# Tuning an antibody Fv against a DnaA N-terminal domain

The binder covers two mostly helical stretches of the DnaA N-terminal domain-containing protein from Calidifontibacillus erzurumensis. One presents glutamine, serine and threonine, while the other mixes aromatic and charged side chains. All structures and binding effects here are predicted, not measured.

Target: MEKTNAKKAGTCVLYSIQKGAIDSKELQQLWTKVQNHLENQLSKQSYETWVKPTELLEINHFKRETIIAVPNEFAQDWLQSRYTKIFKEALYNVTNCCFRVIFVERKEAES

Starting Fv: VH: EVQLVQSGAEVKKPGESLKISCKGSGYTSTRDVTGWVRQMPGKGLEWMGIIYLGNGDARYSPSFQGQVTISADKSISTAYLQWSSLKASDTAMYYCAREEFGPPDQQFWGQGTLVTVSS VL: DIQMTQSPSSLSASVGDRVTITCRASQSIFDLLNWYQQKPGKAPKLLIYAAKKLASGVPSRFSGSGSGTDFTLTISSLQPEDFATYYCQQMFGLPPTFGQGTKVEVK

Modelled complex:
């Protein structure tokens, strides 16, 4: 399936590139760009506490949603209450599209 | 009614330990963050740190990291601020404040605990 | 740390006056700014959150404006109970720092 770029008109418009999935390498590359953007806006302590531990689990272009793993429920509550806007703005700067951000607590791995 | 009630005023000597408390009643949630704020005599407000009552996770201002311990007992909706060895410069009013996560249109403050450290 | 600078440090005003207090952040904090009122011997009271939104039970004579780095608290018609010290606090970065305070005194 070929990727096509829609011409951006200065607003958040649909990408016509993928149906709801992106491979893990692309997810990691995208998330690194988003985290770098946020690092430039935050104090070292804020970045290391709230942003550095996050991981992009899913990006859905049709629903306009991102699912972001966070280390615990305190981080989930903090990010939802204070950082939703800056995560949305960082995603817009990297992707040229508006996404809802959904913070989920990371499941503990089985040993 | 919603209230945060702090433990009473303390008069201590340098080197002594101290643990003060902030207990919520009326309406409390384990999803709340309790913050501690210092106000030295005649001075402004200084943020010290916060604790999430749900899991006891505490975060500190760099100025207070290693100087105090913030802890909680969620079963009684209480947060604590603790010194292992008080200094005269710890003389201040200490407030707790609690906010609910979500739109932060409500915030509750304790009445303050005056800590006096002198020889 | 994000520095919060309030201006003026103090002011004298009469009942009925319009009072304006400013707060400047050393970097953008978006709209994540609170305003507090503190009376002698009392705990601070939240007046404004998210730069512009009135906290529960706060009279409508209080208003907030601004975004980014420059913020203003306005009291449209000062009442006797409004003589107090006012603080801003940024809620964006850790630590969430306060301004140094502005004392509003009777003229």
């Amino acid at each position: 399936m070929e990727k096509t770029n829609a011409k951006k008109a200065g607003t958040c418009v649909l990408y016509s590139i993928q149906k709801g999935a992106i491979d893990s390498k692309e997810l990691q590359q995208l998330w690194t760009k988003v985290q770098n953007h946020l690092e430039n806006q935050l104090s070292k302590q804020s970045y290391e506490t709230w942003v550095k531990p996050t991981e992009l689990l899913e990006i859905n272009h049709f629903k306009r949603e991102t699912i972001i793993a966070v280390p615990n429920e305190f981080a989930q509550d903090w990010l939802q209450s204070r950082y939703t806007k800056i995560f949305k703005e960082a995603l817009y700067n990297v992707t040229n599209c508006c996404f809802r951000v959904i913070f989920v607590e990371r499941k503990e791995a089985e040993s | 009614e919603v209230q945060l009630v702090q433990s009473g005023a303390e008069v201590k000597k340098p080197g002594e330990s101290l643990k003060i408390s902030c207990k919520g009643s009326g309406y409390t949630s384990t999803r709340d963050v309790t913050g501690w704020v210092r106000q030295m005599p005649g001075k402004g407000l200084e943020w010290m740190g916060i604790i999430y009552l749900g899991n006891g996770d505490a975060r500190y201002s760099p100025s207070f990291q290693g100087q105090v311990t913030i802890s909680a007992d969620k079963s009684i909706s209480t947060a604590y601020l603790q010194w292992s060895s008080l200094k005269a410069s710890d003389t201040a009013m200490y407030y707790c404040a609690r906010e609910e996560f979500g739109p932060p249109d409500q915030q509750f403050w304790g009445q303050g605990t005056l800590v006096t450290v002198s020889s | 740390d994000i520095q919060m600078t309030q201006s003026p440090s103090s002011l004298s005003a009469s009942v009925g006056d319009r009072v304006t207090i400013t707060c400047r952040a050393s970097q953008s904090i978006f709209d994540l700014l609170n305003w507090y009122q503190q009376k002698p011997g009392k705990a601070p009271k939240l007046l404004i959150y998210a730069a512009k939104k009135l906290a529960s039970g706060v009279p409508s004579r209080f208003s907030g404006s601004g975004s980014g780095t420059d913020f203003t608290l306005t009291i449209s018609s000062l009442q006797p109970e409004d003589f107090a010290t006012y603080y801003c606090q940024q809620m964006f970065g850790l630590p969430p720092t306060f301004g140094q305070g502005t004392k509003v005194e009777v003229k």

H: and L: mark the binder's heavy and light chains, each numbered sequentially, and unprefixed residues are the target's. Each round mutates the reference, meaning the best design so far.

## Round 1

H:p.Val33Phe enlarges a residue that grazes Phe74, and H:p.Phe101Leu replaces a ring lying against Phe74, Asp77, Trp78 and Ser81. We'd expect this variant to bind far more weakly than the reference. No reliable pose emerges. Leucine may cover that patch poorly, but the two effects can't be separated.

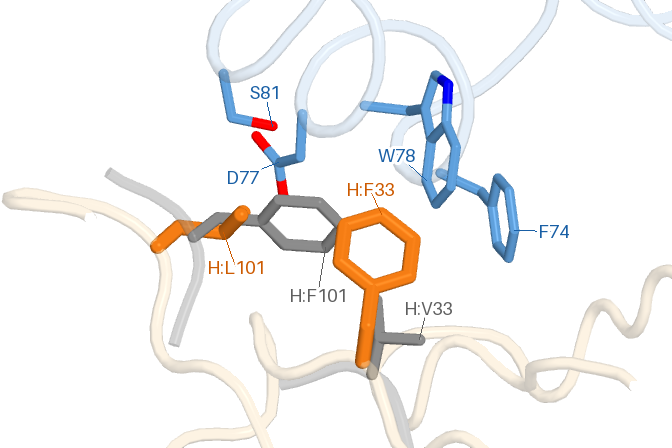
H:p.Phe101Leu and H:p.Val33Phe near Phe74, Asp77, Trp78 and Ser81, with old side chains gray, new ones orange and target residues blue. These views use one predicted model apiece and draw its polar contacts as dashes; the text follows the consensus of the predictions, so the two can differ.

## Round 2

H:p.Val33Phe, beside Phe74, is paired with L:p.Leu94Ile. L:Leu94 contacts Gln45, Thr49 and Trp78, and its backbone hydrogen-bonds to Ser43 and Ser46. After these mutations, the Fv is predicted to hold the target much more loosely. Its placement is again uncertain. Isoleucine's branching near the backbone could disturb those bonds, or the added ring could be responsible.

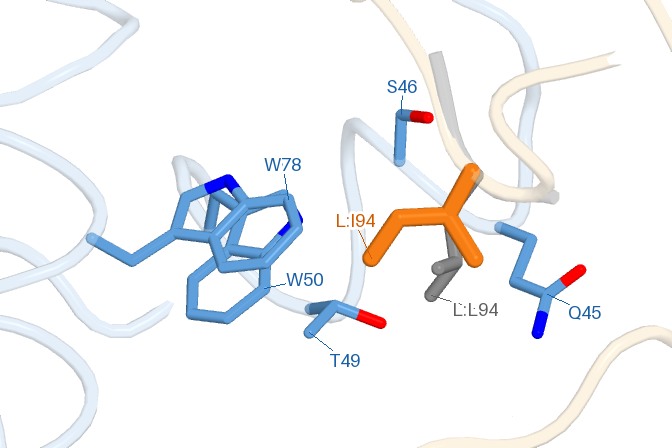
L:p.Leu94Ile beside Gln45, Ser46, Thr49, Trp50 and Trp78.

## Round 3

H:p.Phe101Ser removes the ring at Trp78 and its neighbours, while L:p.Leu32Tyr enlarges a side chain resting on Arg82. With both, predicted affinity falls sharply, and the complex can't be modelled with confidence. Serine offers little nonpolar surface, and tyrosine may crowd the arginine.

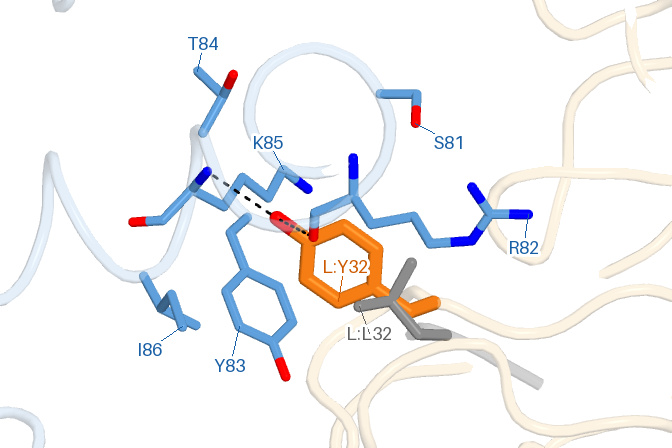
L:p.Leu32Tyr near target residues Ser81 through Ile86.

## Round 4

H:p.Arg59Phe changes a residue touching Thr49, and L:p.Leu94Asp puts a charge where leucine meets Gln45, Thr49 and Trp78. Modelled with the target, this variant is seemingly a far weaker binder, with no trustworthy pose. Burying a carboxylate beside tryptophan could be costly, though losing the arginine may also matter.

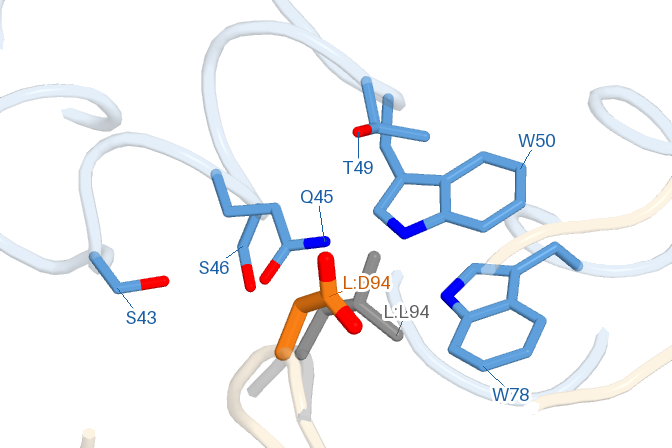
L:p.Leu94Asp laid onto the reference pose near Gln45, Thr49, Trp50 and Trp78.

## Round 5

H:p.Tyr52Arg replaces a ring that lies against Glu73, Phe74 and Asp77 and hydrogen-bonds to both acids. H:p.Phe101Gly strips away the side chain at Trp78. The pair seems to diminish predicted affinity greatly, leaving the binding mode unresolved. Arginine might suit the acids, but probably can't make up for two missing rings.

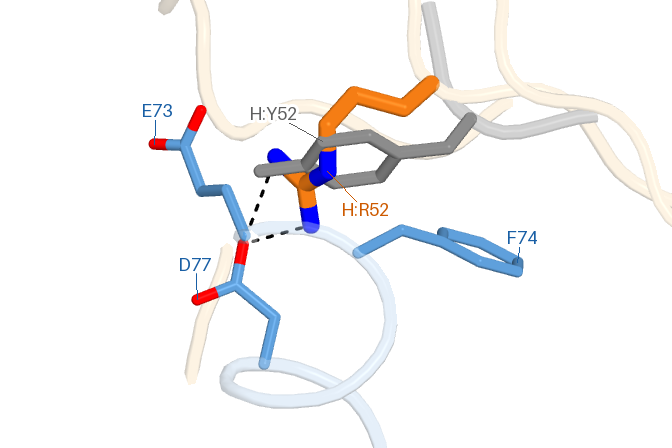
H:p.Tyr52Arg beside Glu73, Phe74 and Asp77.

## Round 6

H:p.Arg31Gln neutralizes a salt-bridge partner of Asp77, and L:p.Gly93Pro stiffens a position that only brushes Ser46 and Tyr83. Here we'd expect much weaker binding than the reference's. With no dependable pose, both the lost charge and a distorted CDR-L3 loop remain plausible causes.

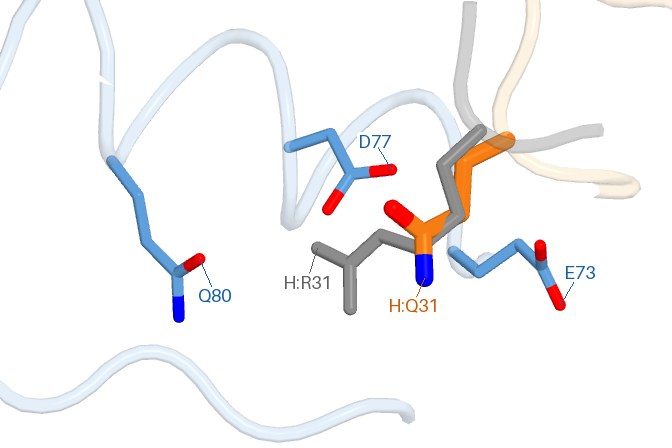
H:p.Arg31Gln laid onto the reference pose near Glu73, Asp77 and Gln80.

## Round 7

H:p.Asp32Thr changes a residue with no lasting target contact, and L:p.Gly93Asp adds a side chain near Ser46 and Tyr83. After these mutations, the Fv is predicted to grip far more tightly, so this becomes the reference.

L:Asp93 nestles against Leu42 and Ser43, hydrogen-bonding to Ser43, including its backbone, and to Ser46. Serine hydroxyls and backbone amides are good partners for a carboxylate, which likely explains some of the gain. H:Thr32 makes no steady contact but could help indirectly, as H:Arg31 now packs against Asp77 and H:Asp105 bonds to Ser81.

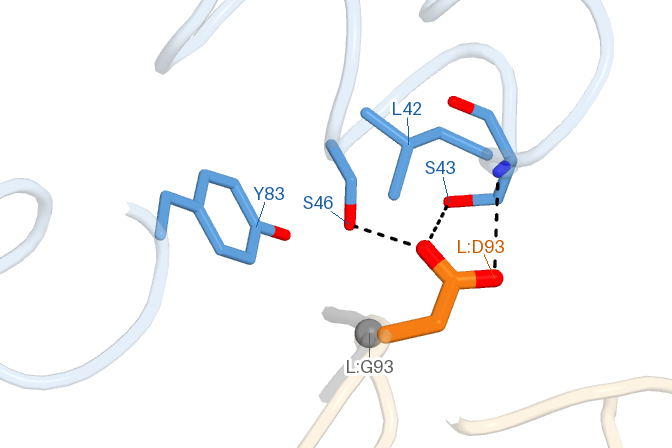
L:p.Gly93Asp among Leu42, Ser43, Ser46 and Tyr83.

## Round 8

L:p.Met91Val alters a residue whose backbone hydrogen-bonds to Arg82, and L:p.Pro95Asn one without a steady contact. With this pair, computed affinity rises, and both are carried forward.

L:Val91 keeps the backbone bond, and L:Asn95 has no consistent partner. L:Leu94 regains a contact with Thr49, while a few others disappear. The contacts don't explain the gain, though a change in loop shape might.

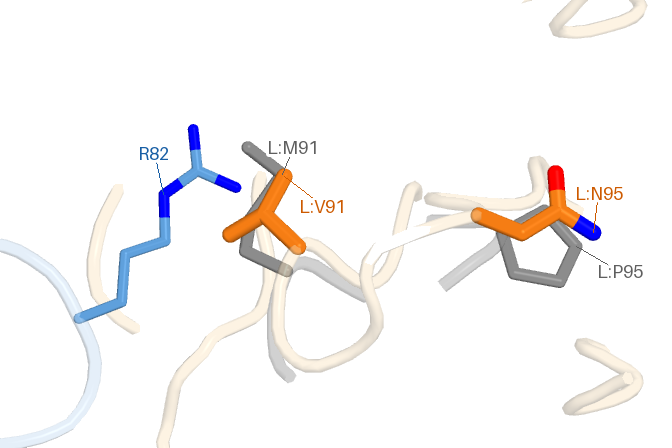
L:p.Met91Val and L:p.Pro95Asn shown with Arg82.

## Round 9

L:p.Phe92Ile shrinks a residue touching Gln41, Leu42, Tyr83 and Ile86, with a backbone bond to Tyr83. L:p.Leu94Pro replaces one touching Gln45, Thr49, Trp50 and Trp78, with a backbone bond to Ser46. The modelled variant is seemingly a stronger binder and takes over as the reference.

L:Ile92 retains Leu42 and Tyr83, and its backbone now also bonds to Ser46. L:Pro94 sits on Gln45, Thr49 and Trp50, while L:Asp93 and the L:Asn95 backbone pick up Gln45. Proline may hold the loop in a shape that fits this helix, outweighing the lost side-chain contacts.

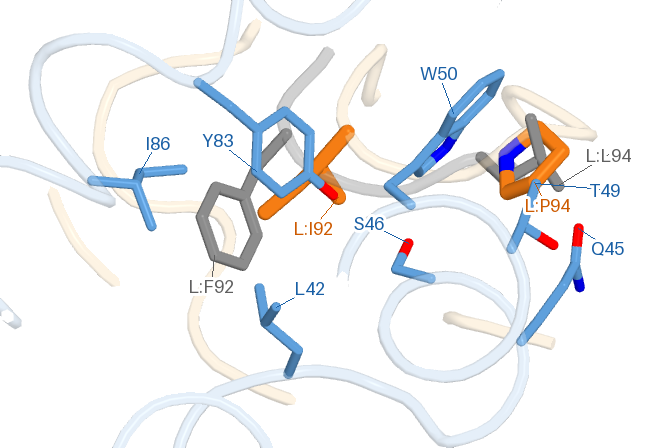
L:p.Phe92Ile and L:p.Leu94Pro near Leu42, Gln45, Ser46, Thr49, Trp50 and Tyr83.

## Round 10

H:p.Phe101Leu replaces the ring now on Asp77, Trp78 and Ser81, and H:p.Asp105Ala removes a hydrogen-bond partner of Ser81. Together they seem to diminish predicted affinity, so the reference stands.

H:Leu101 reaches only Asp77, and H:Ala105 has no stable contact. Leaving Trp78 less covered and Ser81 unpartnered probably accounts for the drop.

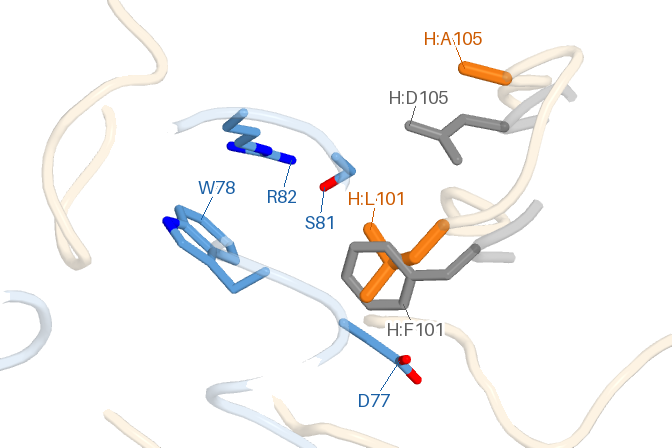
H:p.Phe101Leu and H:p.Asp105Ala near Asp77, Trp78, Ser81 and Arg82.

## Round 11

H:p.Thr28Ser changes a residue without steady contacts, and H:p.Val33Phe enlarges one now packed against Phe74. We'd expect binding on par with the reference, which stays in place.

H:Ser28 remains unengaged. H:Phe33 spreads across Phe74, Asp77 and Trp78, but H:Arg31 loses its links to Glu73 and Gln76, so packing gains may cancel polar losses. The ring fits in this background, which cautions against blaming it alone for rounds 1 and 2.

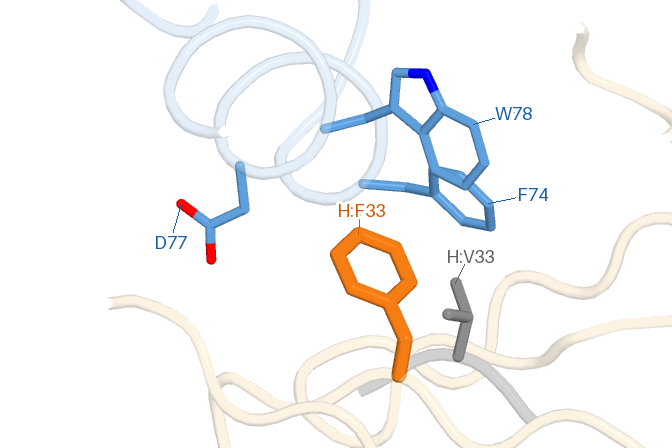
H:p.Val33Phe beside Phe74, Asp77 and Trp78.

## Round 12

H:p.Asn55Trp adds bulk at a position skimming Asn72 and Phe74, while L:p.Leu32Ala trims the residue on Arg82. After both, the modelled Fv holds on more loosely than the reference, and neither is kept.

H:Trp55 reaches Asn72, but L:Ala32 falls short of Arg82 and H:Asp57 loses Phe74. A new contact at the rim apparently doesn't repay those losses.

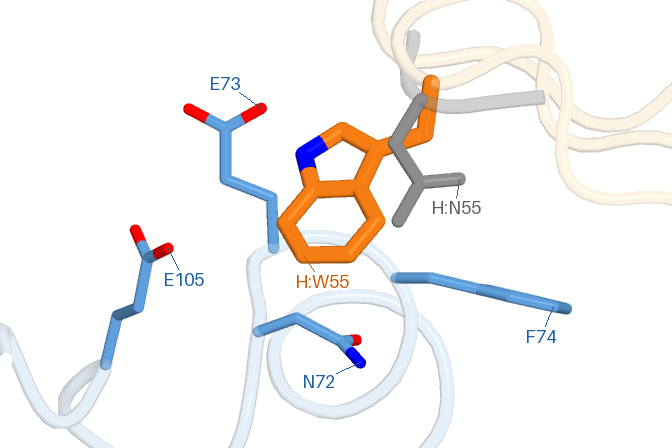
H:p.Asn55Trp near Asn72, Glu73 and Phe74.

## Round 13

L:p.Phe30Asn replaces a ring touching Gln41 and Ile86, and L:p.Leu32Gly removes the side chain against Arg82. With these mutations, predicted affinity falls, and the reference is unchanged.

L:Asn30 keeps Ile86 and hydrogen-bonds to Glu89, but L:Gly32 loses its hold, and CDR-L3 gives up contacts with Leu42 and Gln45. As in round 12, leucine's packing along the arginine is probably missed.

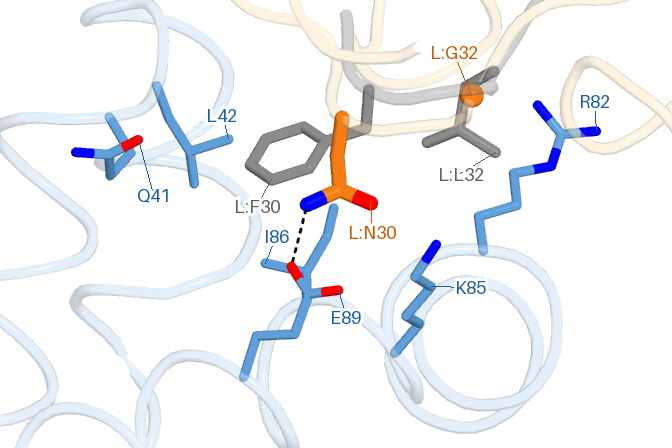
L:p.Phe30Asn and L:p.Leu32Gly near Gln41, Arg82, Ile86 and Glu89.

## Round 14

L:p.Asp31Pro replaces a salt-bridge partner of Lys85, and L:p.Pro94Leu restores leucine where proline meets Gln45, Thr49 and Trp50. In the model, this variant is seemingly a weaker binder, so it is set aside.

L:Pro31 makes no lasting contact. L:Leu94 rests on Trp50 and Trp78, and its neighbours lose the links to Ser46 and Gln45 gained in round 9. That supports proline shaping the loop, although the lost salt bridge may contribute too.

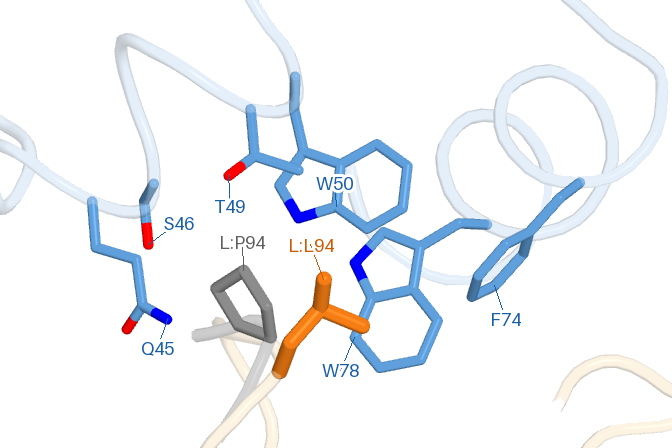
L:p.Pro94Leu near Gln45, Ser46, Thr49, Trp50 and Trp78.

## Round 15

H:p.Tyr52Trp enlarges the ring that contacts Glu73, Phe74 and Asp77 and hydrogen-bonds to Asp77. L:p.Asn95Lys changes a residue whose backbone bonds to Gln45. The pair seems to diminish predicted affinity and isn't kept.

H:Trp52 retains only Phe74, while L:Lys95 touches Gln45 without the bond. Tyrosine's combination of ring and hydroxyl likely suits this aromatic, acidic patch better.

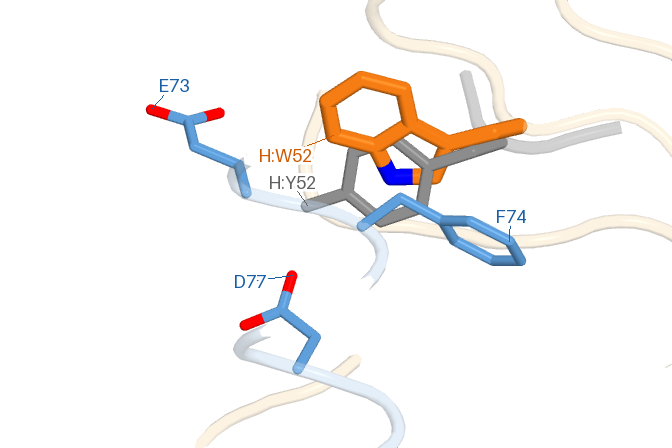
H:p.Tyr52Trp beside Glu73, Phe74 and Asp77.

## What the target wants

The round 9 design is the overall best, with a confidently modelled interface and far stronger predicted binding than the start. It carries H:p.Asp32Thr, L:p.Met91Val, L:p.Phe92Ile, L:p.Gly93Asp, L:p.Leu94Pro and L:p.Pro95Asn.

Final Fv: VH: EVQLVQSGAEVKKPGESLKISCKGSGYTSTRTVTGWVRQMPGKGLEWMGIIYLGNGDARYSPSFQGQVTISADKSISTAYLQWSSLKASDTAMYYCAREEFGPPDQQFWGQGTLVTVSS VL: DIQMTQSPSSLSASVGDRVTITCRASQSIFDLLNWYQQKPGKAPKLLIYAAKKLASGVPSRFSGSGSGTDFTLTISSLQPEDFATYYCQQVIDPNPTFGQGTKVEVK

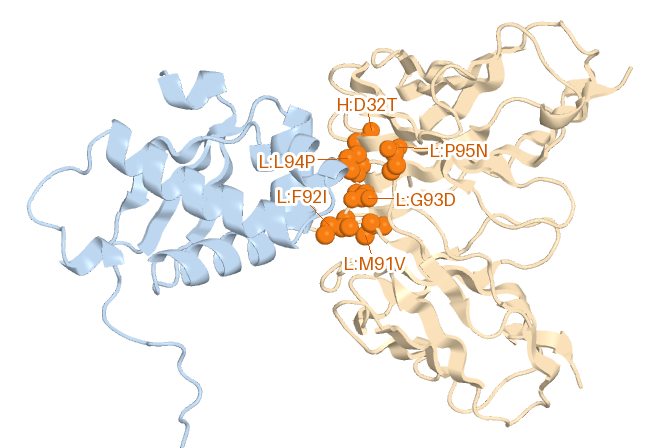
The final complex, with the target pale blue, the binder pale orange and side chains that differ from the start as orange spheres.

Every mutation is tested in a pair, so single-position preferences are inferences. Along Leu42 to Trp50, the predictions favor a closely fitted CDR-L3: nonpolar L:Ile92 on Leu42 and nearby Tyr83, a carboxylate at L:93 for Ser43 and Ser46, and proline at L:94 against Gln45, Thr49 and Trp50. L:Val91 and L:Asn95 contribute backbone bonds to Arg82 and Gln45.

On the other stretch, they favor keeping the aromatics H:Tyr52 at Phe74 and Asp77 and H:Phe101 at Trp78, with L:Leu32 along Arg82. Complementary charges surround them: H:Arg31 for Glu73 and Asp77, H:Glu99 for Arg82 and L:Asp31 for Lys85, while H:Asp105 bonds to Ser81.

The predictions argue against shrinking H:Phe101, swapping H:Tyr52 or L:Leu32, putting a charge at L:94, or removing the salt bridges. Extra bulk at H:33 or H:55 adds contacts but brings no predicted gain in the pairs tried.